A tryptophan on a helix, flanked by leucine and isoleucine side chains with charged residues nearby, marked the binding site on this target, a TetR family transcriptional regulator C-terminal domain-containing protein from Actinomycetes. The binder was a nanobody, and each mutant was built on the current lead and compared with it. All structures and binding outcomes here were predictions, with no experimental measurements behind them.

Target sequence: MANLADFDSRPGQVRDALSRQHRDWLALIESELRHAVDAGEIAELDTGLVAFQIDAVLAAANTALRLGDEDAVDKVRRVVDGFLAPPR

Starting nanobody: EVQLLESGGGLVQAGDSLRLSCAASGRTVLVSVTGWFRQAPGKEREFVAAINLYSGSTYYADSVKGRFTISRDNAKNTVYLQMNSLKPEDTAIYYCAAAISPNDDPVSDLRVYLYWGQGTQVTVSS

Folding the sequences together gives this model.
Amino acid sequence: MANLADFDSRPGQVRDALSRQHRDWLALIESELRHAVDAGEIAELDTGLVAFQIDAVLAAANTALRLGDEDAVDKVRRVVDGFLAPPR
Amino acid sequence: EVQLLESGGGLVQAGDSLRLSCAASGRTVLVSVTGWFRQAPGKEREFVAAINLYSGSTYYADSVKGRFTISRDNAKNTVYLQMNSLKPEDTAIYYCAAAISPNDDPVSDLRVYLYWGQGTQVTVSS
């Protein structure tokens, strides 16, 4: 039988794939932020720093929701909207 | 701030079709998922369908598979829900929602959606 070992389920390979996925996600955020800044849609910002901040805020919101903080989504939305302010 | 506006709701008979639209405006730069949820009177809001705007992957609740199709326009500013073979139990307010998500999981959890539309009423008479 094809067994579940044919999935990439070994701990080291799963960890490496998850790490690569996270780096790709941060790179996607950074690229989208750079594009929006260059197009004049949002104000100039440190794209690497803001990408890190957005990722961190989303992770914190996920934890808060699991702990029953129903205000977490509103807080995240307000934080993210602040990072993405339009040009002056 | 992302603004979502639903349209296309209405009163139809069982077996009819409707097409809902969700138009996104504002700072949509990081929106990666658009989903549709619905809420019938006295019930909790439930997942209907979602699409990942980057990959094009689509997801459906079991109750609508084969009848509903979610899609997007080329500019990714509008997402559509084509609803065929409508049943009275599809009667609800339909909400569009948008998320920023590193992956597609879990697109059915309403709590991961940061922005919500006002909703559009769909009523299916028997």

Residues were numbered sequentially along each chain, not by an antibody scheme. In the starting model, the nanobody's CDR1 placed R27, V29 and L30 around target L84, while Y54 in CDR2 lay against target L28 and E32. In CDR3, I100 and P102 met target W25, L114 rested on target V76, and Y115 hydrogen-bonded to target D81.

The first substitution, V29->N in CDR1, was predicted to make the nanobody less potent than the current lead. The valine had nestled against target E32, A36 and L84, a largely nonpolar spot that probably offered an amide little in return for shedding its water. The mutant could not be placed reliably on the target, so its contacts were unknown.

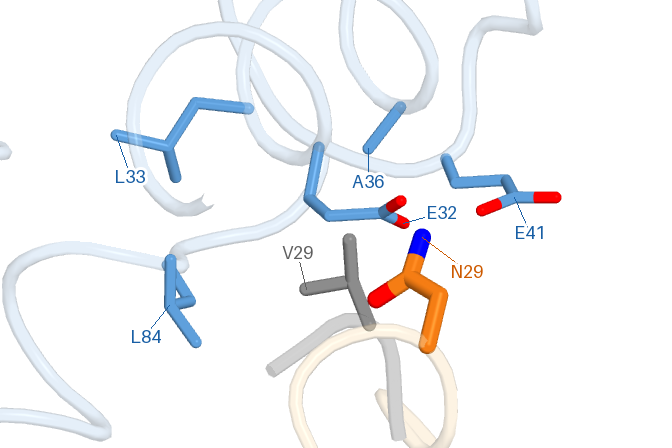
V29->N laid onto the earlier design's pose near target E32, A36 and L84, with the old side chain gray, the new one orange and target residues blue. Only one of the repeated predictions is pictured each time, with dashes for its possible hydrogen bonds; some don't hold up in repeat predictions, and the text doesn't count them.

With Y113->R in CDR3, the nanobody underperformed the current lead in the calculations. The tyrosine had only grazed target V73, and the mutant's binding position was uncertain. So light a contact did not explain the loss, though the ring may have helped support the loop.

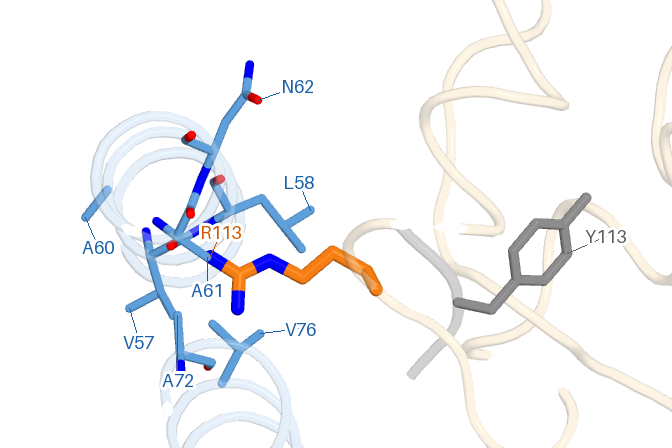
Y113->R laid onto the earlier design's pose, with target L58, A61, N62 and V76 among the residues drawn.

By the model's reckoning, the CDR3 mutant L114->W was a stronger binder, and it became the current lead. The leucine had touched target V76, with a backbone hydrogen bond to target R77. The larger indole spread across target L58, V76, R77 and V80, probably burying more nonpolar surface. Elsewhere, nanobody R27 gained a salt bridge to target D81 but lost its hydrogen bond to the backbone of target L84, and nanobody I100 left target L58.

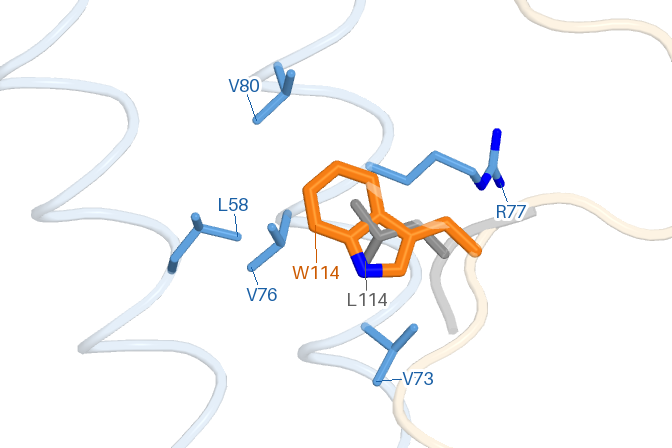
L114->W among target L58, V73, V76, R77 and V80.

For P102->K with P106->E, both in CDR3, the predicted verdict was strongly stabilizing for binding. K102 kept the proline's contact with target W25 and added a salt bridge to target D55. Lysine suited such a spot, since its hydrocarbon stem can lie along a ring while its charged tip reaches an acid. Position 106 made no lasting contact before or after, and nanobody R27 regained its backbone bond to target L84. Both substitutions were carried forward, though their shares of the gain could not be separated.

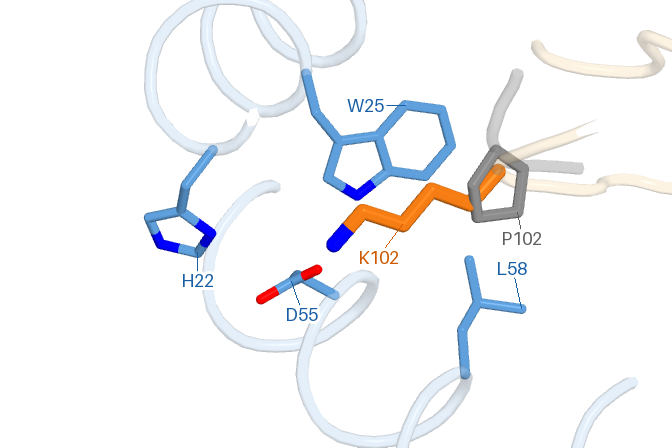
P102->K beside target H22, W25, D55 and L58.

S32->N in CDR1 was expected to render the nanobody more potent, and it joined the current lead. The serine had made no steady contact, and the asparagine only brushed target W25. The benefit may have been indirect, because nanobody E106 now formed a salt bridge with target R66 and W114 made a backbone hydrogen bond to target R77. Meanwhile, nanobody R27 and V29 slipped off target I42 and E32, respectively.

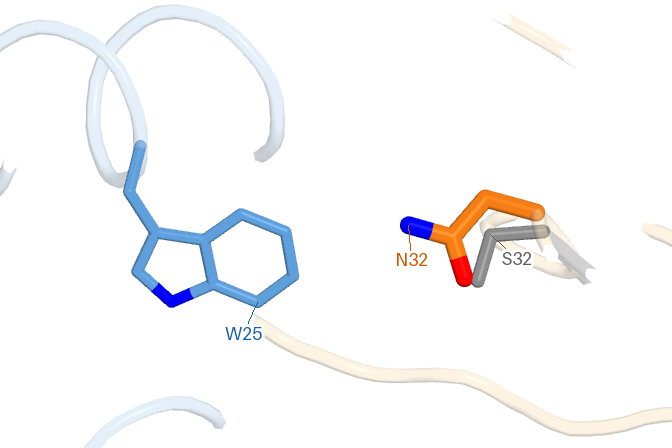
S32->N near target W25.

When Y54->R in CDR2 was assessed, it was predicted to perform like the current lead. The tyrosine had leaned on target L28 and E32, while the arginine kept L28 and formed a salt bridge with E32. The new charge pair apparently just made up for the lost ring, and the tyrosine stayed.

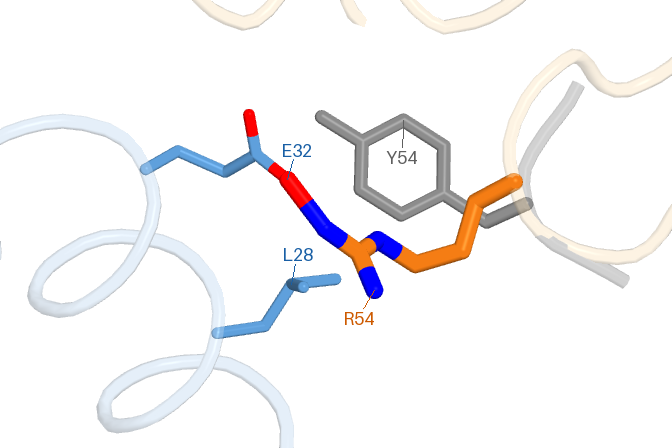
Y54->R with target L28 and E32.

The model judged the CDR3 mutant Y115->E a far weaker binder than the current lead. The tyrosine had lain along target R77 and hydrogen-bonded to target D81. Glutamate formed a salt bridge with R77 but gave up the D81 bond, and nanobody W114 lost its backbone bond to R77. An exposed salt bridge was probably poor compensation for the ring, especially with the acidic D81 so close.

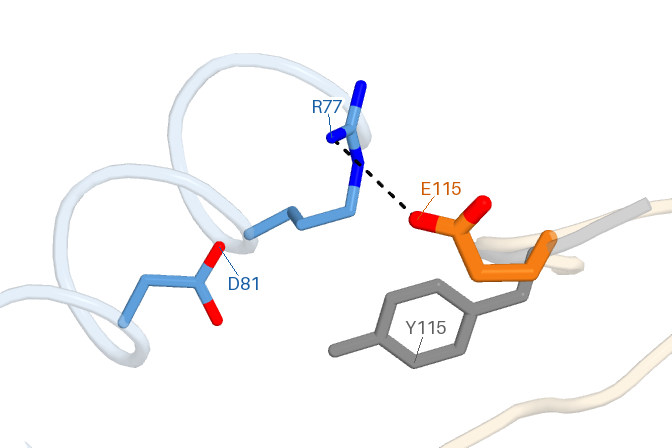
Y115->E next to target R77 and D81.

R27->Y in CDR1 with S101->K in CDR3 came out as destabilizing for binding in the prediction. The arginine had hydrogen-bonded to the backbone of target L84. The tyrosine instead contacted target I42, D81 and L84 and hydrogen-bonded to D81, while position 101 merely skimmed target W25 in either form. Despite the tyrosine's new contacts, nanobody V29 lost target L84 and E106 lost its bridge to target R66. Neither substitution could be blamed alone.

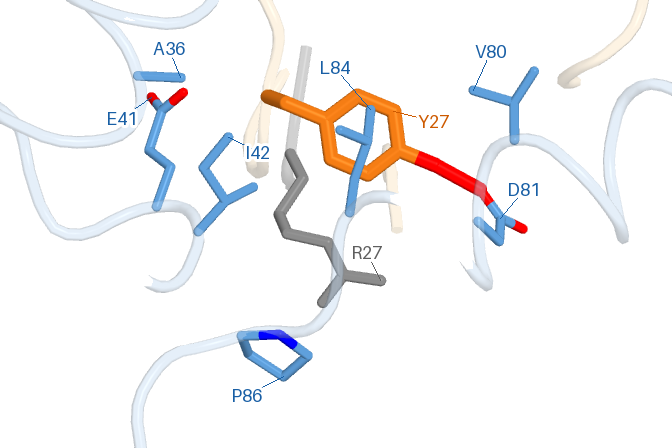
R27->Y with target I42, D81, L84 and neighboring residues.

Y113->R, this time made in the updated lead, was predicted to leave the nanobody far less potent. Again the tyrosine had made only glancing contact with target V73, and again the arginine mutant had no trustworthy placement. Two losses in different backgrounds suggested a structural role for the tyrosine, or a poor setting for a positive charge.

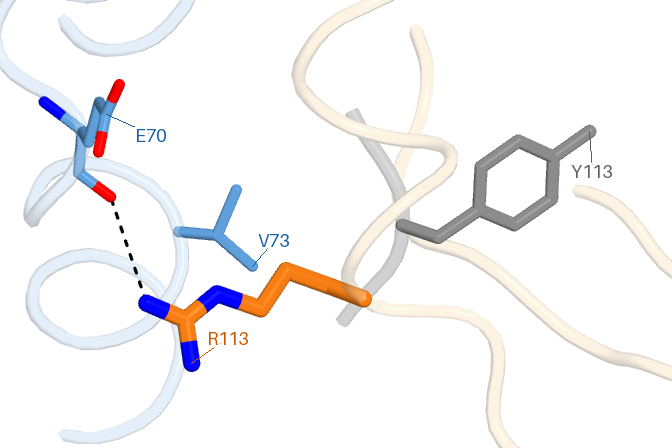
Y113->R near target E70 and V73.

The CDR3 mutant Y115->R fell far short of the current lead in computed binding. It replaced the tyrosine's contacts with target R77 and D81 by a positive charge close to R77, where repulsion was likely. Nanobody W114 also lost target V73 and its backbone bond to R77, and E106 lost its salt bridge. Since both charges had fared badly here, the neutral aromatic ring itself seemed to matter.

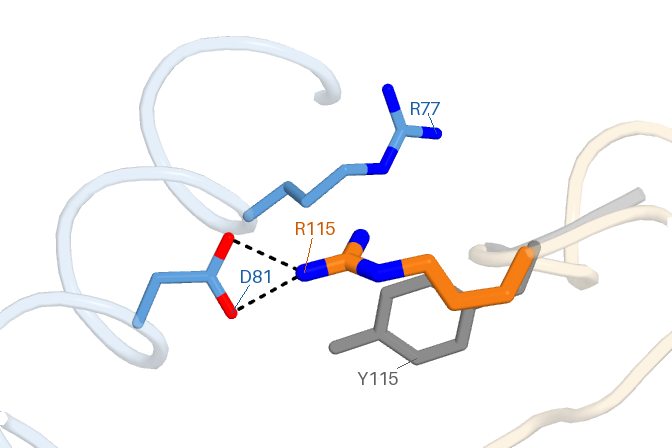
Y115->R beside target R77 and D81.

According to the model, L30->M in CDR1 with R111->E in CDR3 gave a weaker binder. Methionine touched target I29 and E32 as leucine had, and position 111 stayed at the fringe of target L65 and V73 despite its reversed charge. Nanobody V29 and I100 even gained contacts, so the interface offered no clear explanation for the decline.

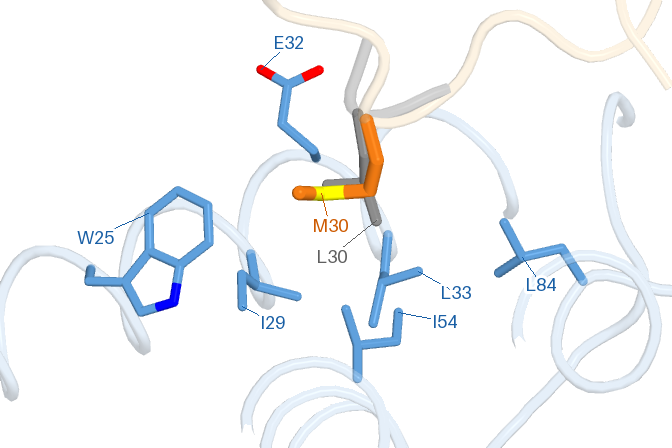
L30->M among target W25, I29, E32, L33, I54 and L84.

The computed verdict on S108->P in CDR3 was neutral for binding. Neither residue made sustained contact with the target. Nanobody R27 picked up target I42 and E106 gained a hydrogen bond to target N62, but these brought no clear advantage, and the current lead was unchanged.

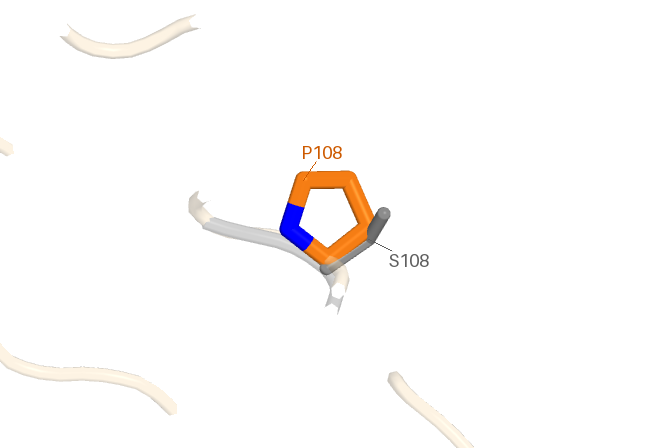
S108->P, with no target residue close enough to be drawn.

S101->I in CDR3 was predicted to make the nanobody more potent, and this mutant became the current lead. Like the serine, the isoleucine hardly reached target W25. Nanobody E106 gained a hydrogen bond to target N62, but that bond had also appeared in the preceding mutant without benefit. The contacts therefore left the gain unexplained, although a branched side chain might have steadied the loop.

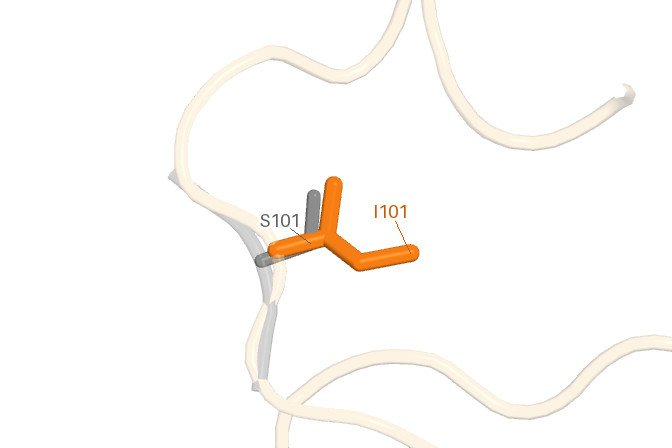
S101->I, with no target residue near enough to be shown.

Carrying N32->I in CDR1 and D109->V in CDR3, the nanobody underperformed the current lead by a wide predicted margin. Position 32 traded a faint touch on target W25 for one on target L28, and position 109 stayed clear of the target. Nanobody V29 shifted from target L84 to E32, and E106 lost its bond to target N62. Either swap of a polar residue for a nonpolar one could have disturbed the loops.

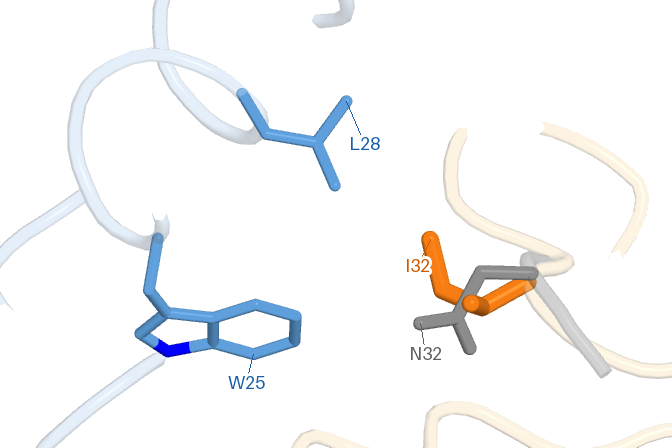
N32->I near target W25 and L28.

The model rated the CDR1 double mutant R27->S with L30->Y a much weaker binder. Serine gave up the arginine's salt bridge to target D81 and its hold on target L84, and only grazed target E41 and I42. The tyrosine left the leucine's place against target I29, E32 and L33 for V80 and L84, with a hydrogen bond to D81. Nanobody V29 also lost L84. Either substitution, or both, may have unseated CDR1.

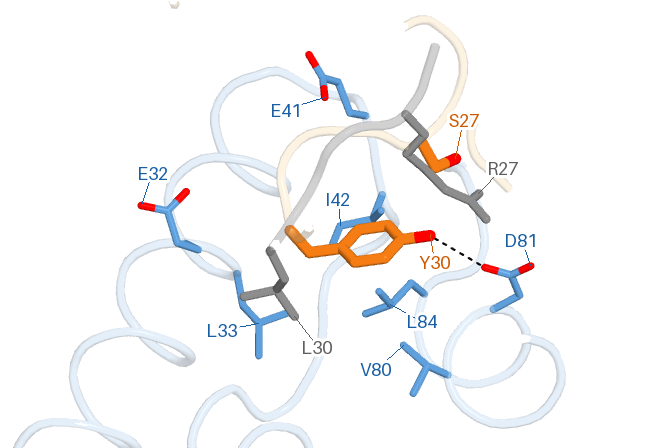
L30->Y and R27->S with target E32, L33, D81, L84 and nearby residues.

N32->F in CDR1 was computed to be strongly destabilizing for binding. Where asparagine had just brushed target W25, phenylalanine pressed against target W25, L28, I29 and E32. However, nanobody V29 lost target L84 and Y54 lost target E32. The ring probably displaced its neighbors, a reminder that a side chain can add contacts and still spoil the fit.

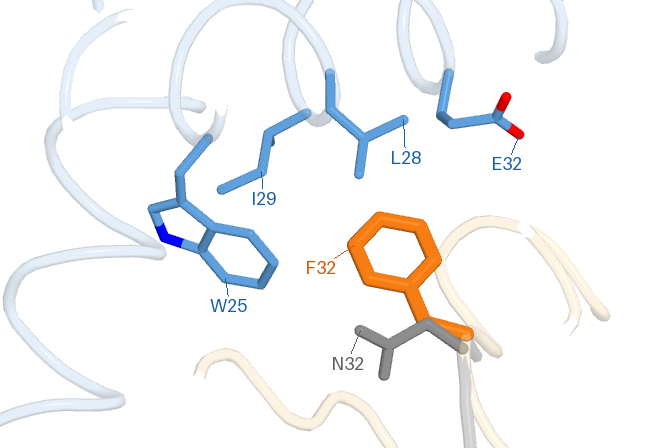
N32->F against target W25, L28, I29 and E32.

L30->F in CDR1 was expected to leave the nanobody much less potent than the current lead. Phenylalanine kept the leucine's contacts with target I29 and E32 but not L33, and nanobody V29 again lost target L84. Together with the methionine and tyrosine mutants, which each carried a second substitution, this suggested that the site preferred leucine's compact, branched shape.

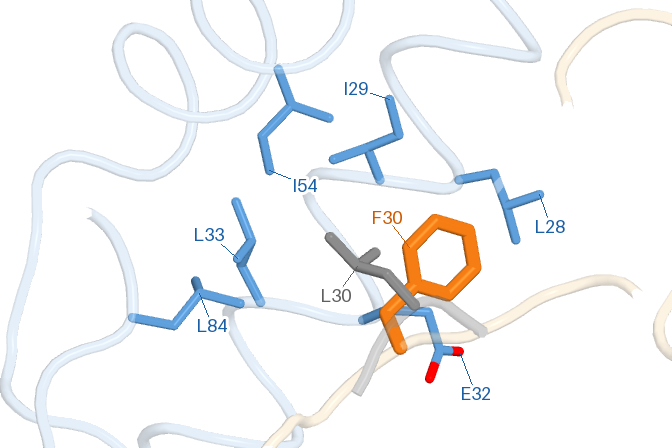
L30->F surrounded by target L28, I29, E32, L33, I54 and L84.

The best design overall carried S32->N, S101->I, P102->K, P106->E and L114->W. It was predicted to bind far better than the starting nanobody, with a confidently modelled interface.

Final nanobody: EVQLLESGGGLVQAGDSLRLSCAASGRTVLVNVTGWFRQAPGKEREFVAAINLYSGSTYYADSVKGRFTISRDNAKNTVYLQMNSLKPEDTAIYYCAAAIIKNDDEVSDLRVYWYWGQGTQVTVSS

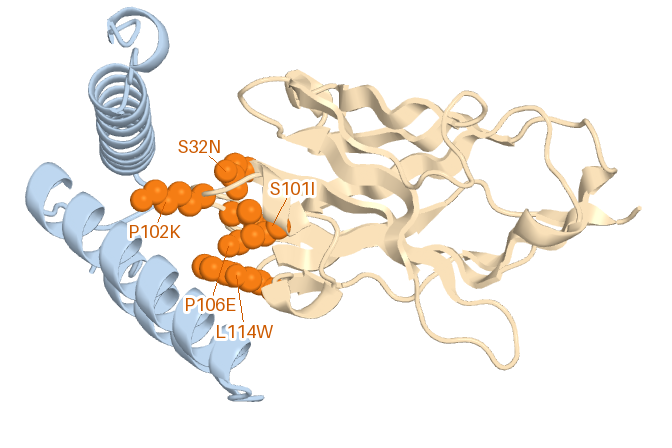
The final complex, with the target pale blue, the nanobody pale orange and the side chains that differ from the start as orange spheres.

Overall, the predictions favored a nonpolar center with well-placed charges around it. In CDR3, that meant tryptophan at 114 across target L58, V73, V76, R77 and V80, tyrosine at 115 along target R77, and I100 against target W25. Nanobody K102 paired with target D55 and E106 with target N62 and R66, while isoleucine at 101 helped without an evident contact. In CDR1, the favored set was arginine at 27 for target D81 and L84, compact nonpolar residues at 29 and 30, and a modest polar asparagine at 32. Position 54 in CDR2 accepted tyrosine or arginine against target L28 and E32.

The predictions argued against asparagine at nanobody position 29, aromatic rings at 30 or 32, arginine at 113 and either charge at 115. Every mutant seen to lose the contact between nanobody V29 and target L84 was predicted to bind more weakly, so the models favored keeping CDR1 seated there over adding contacts nearby.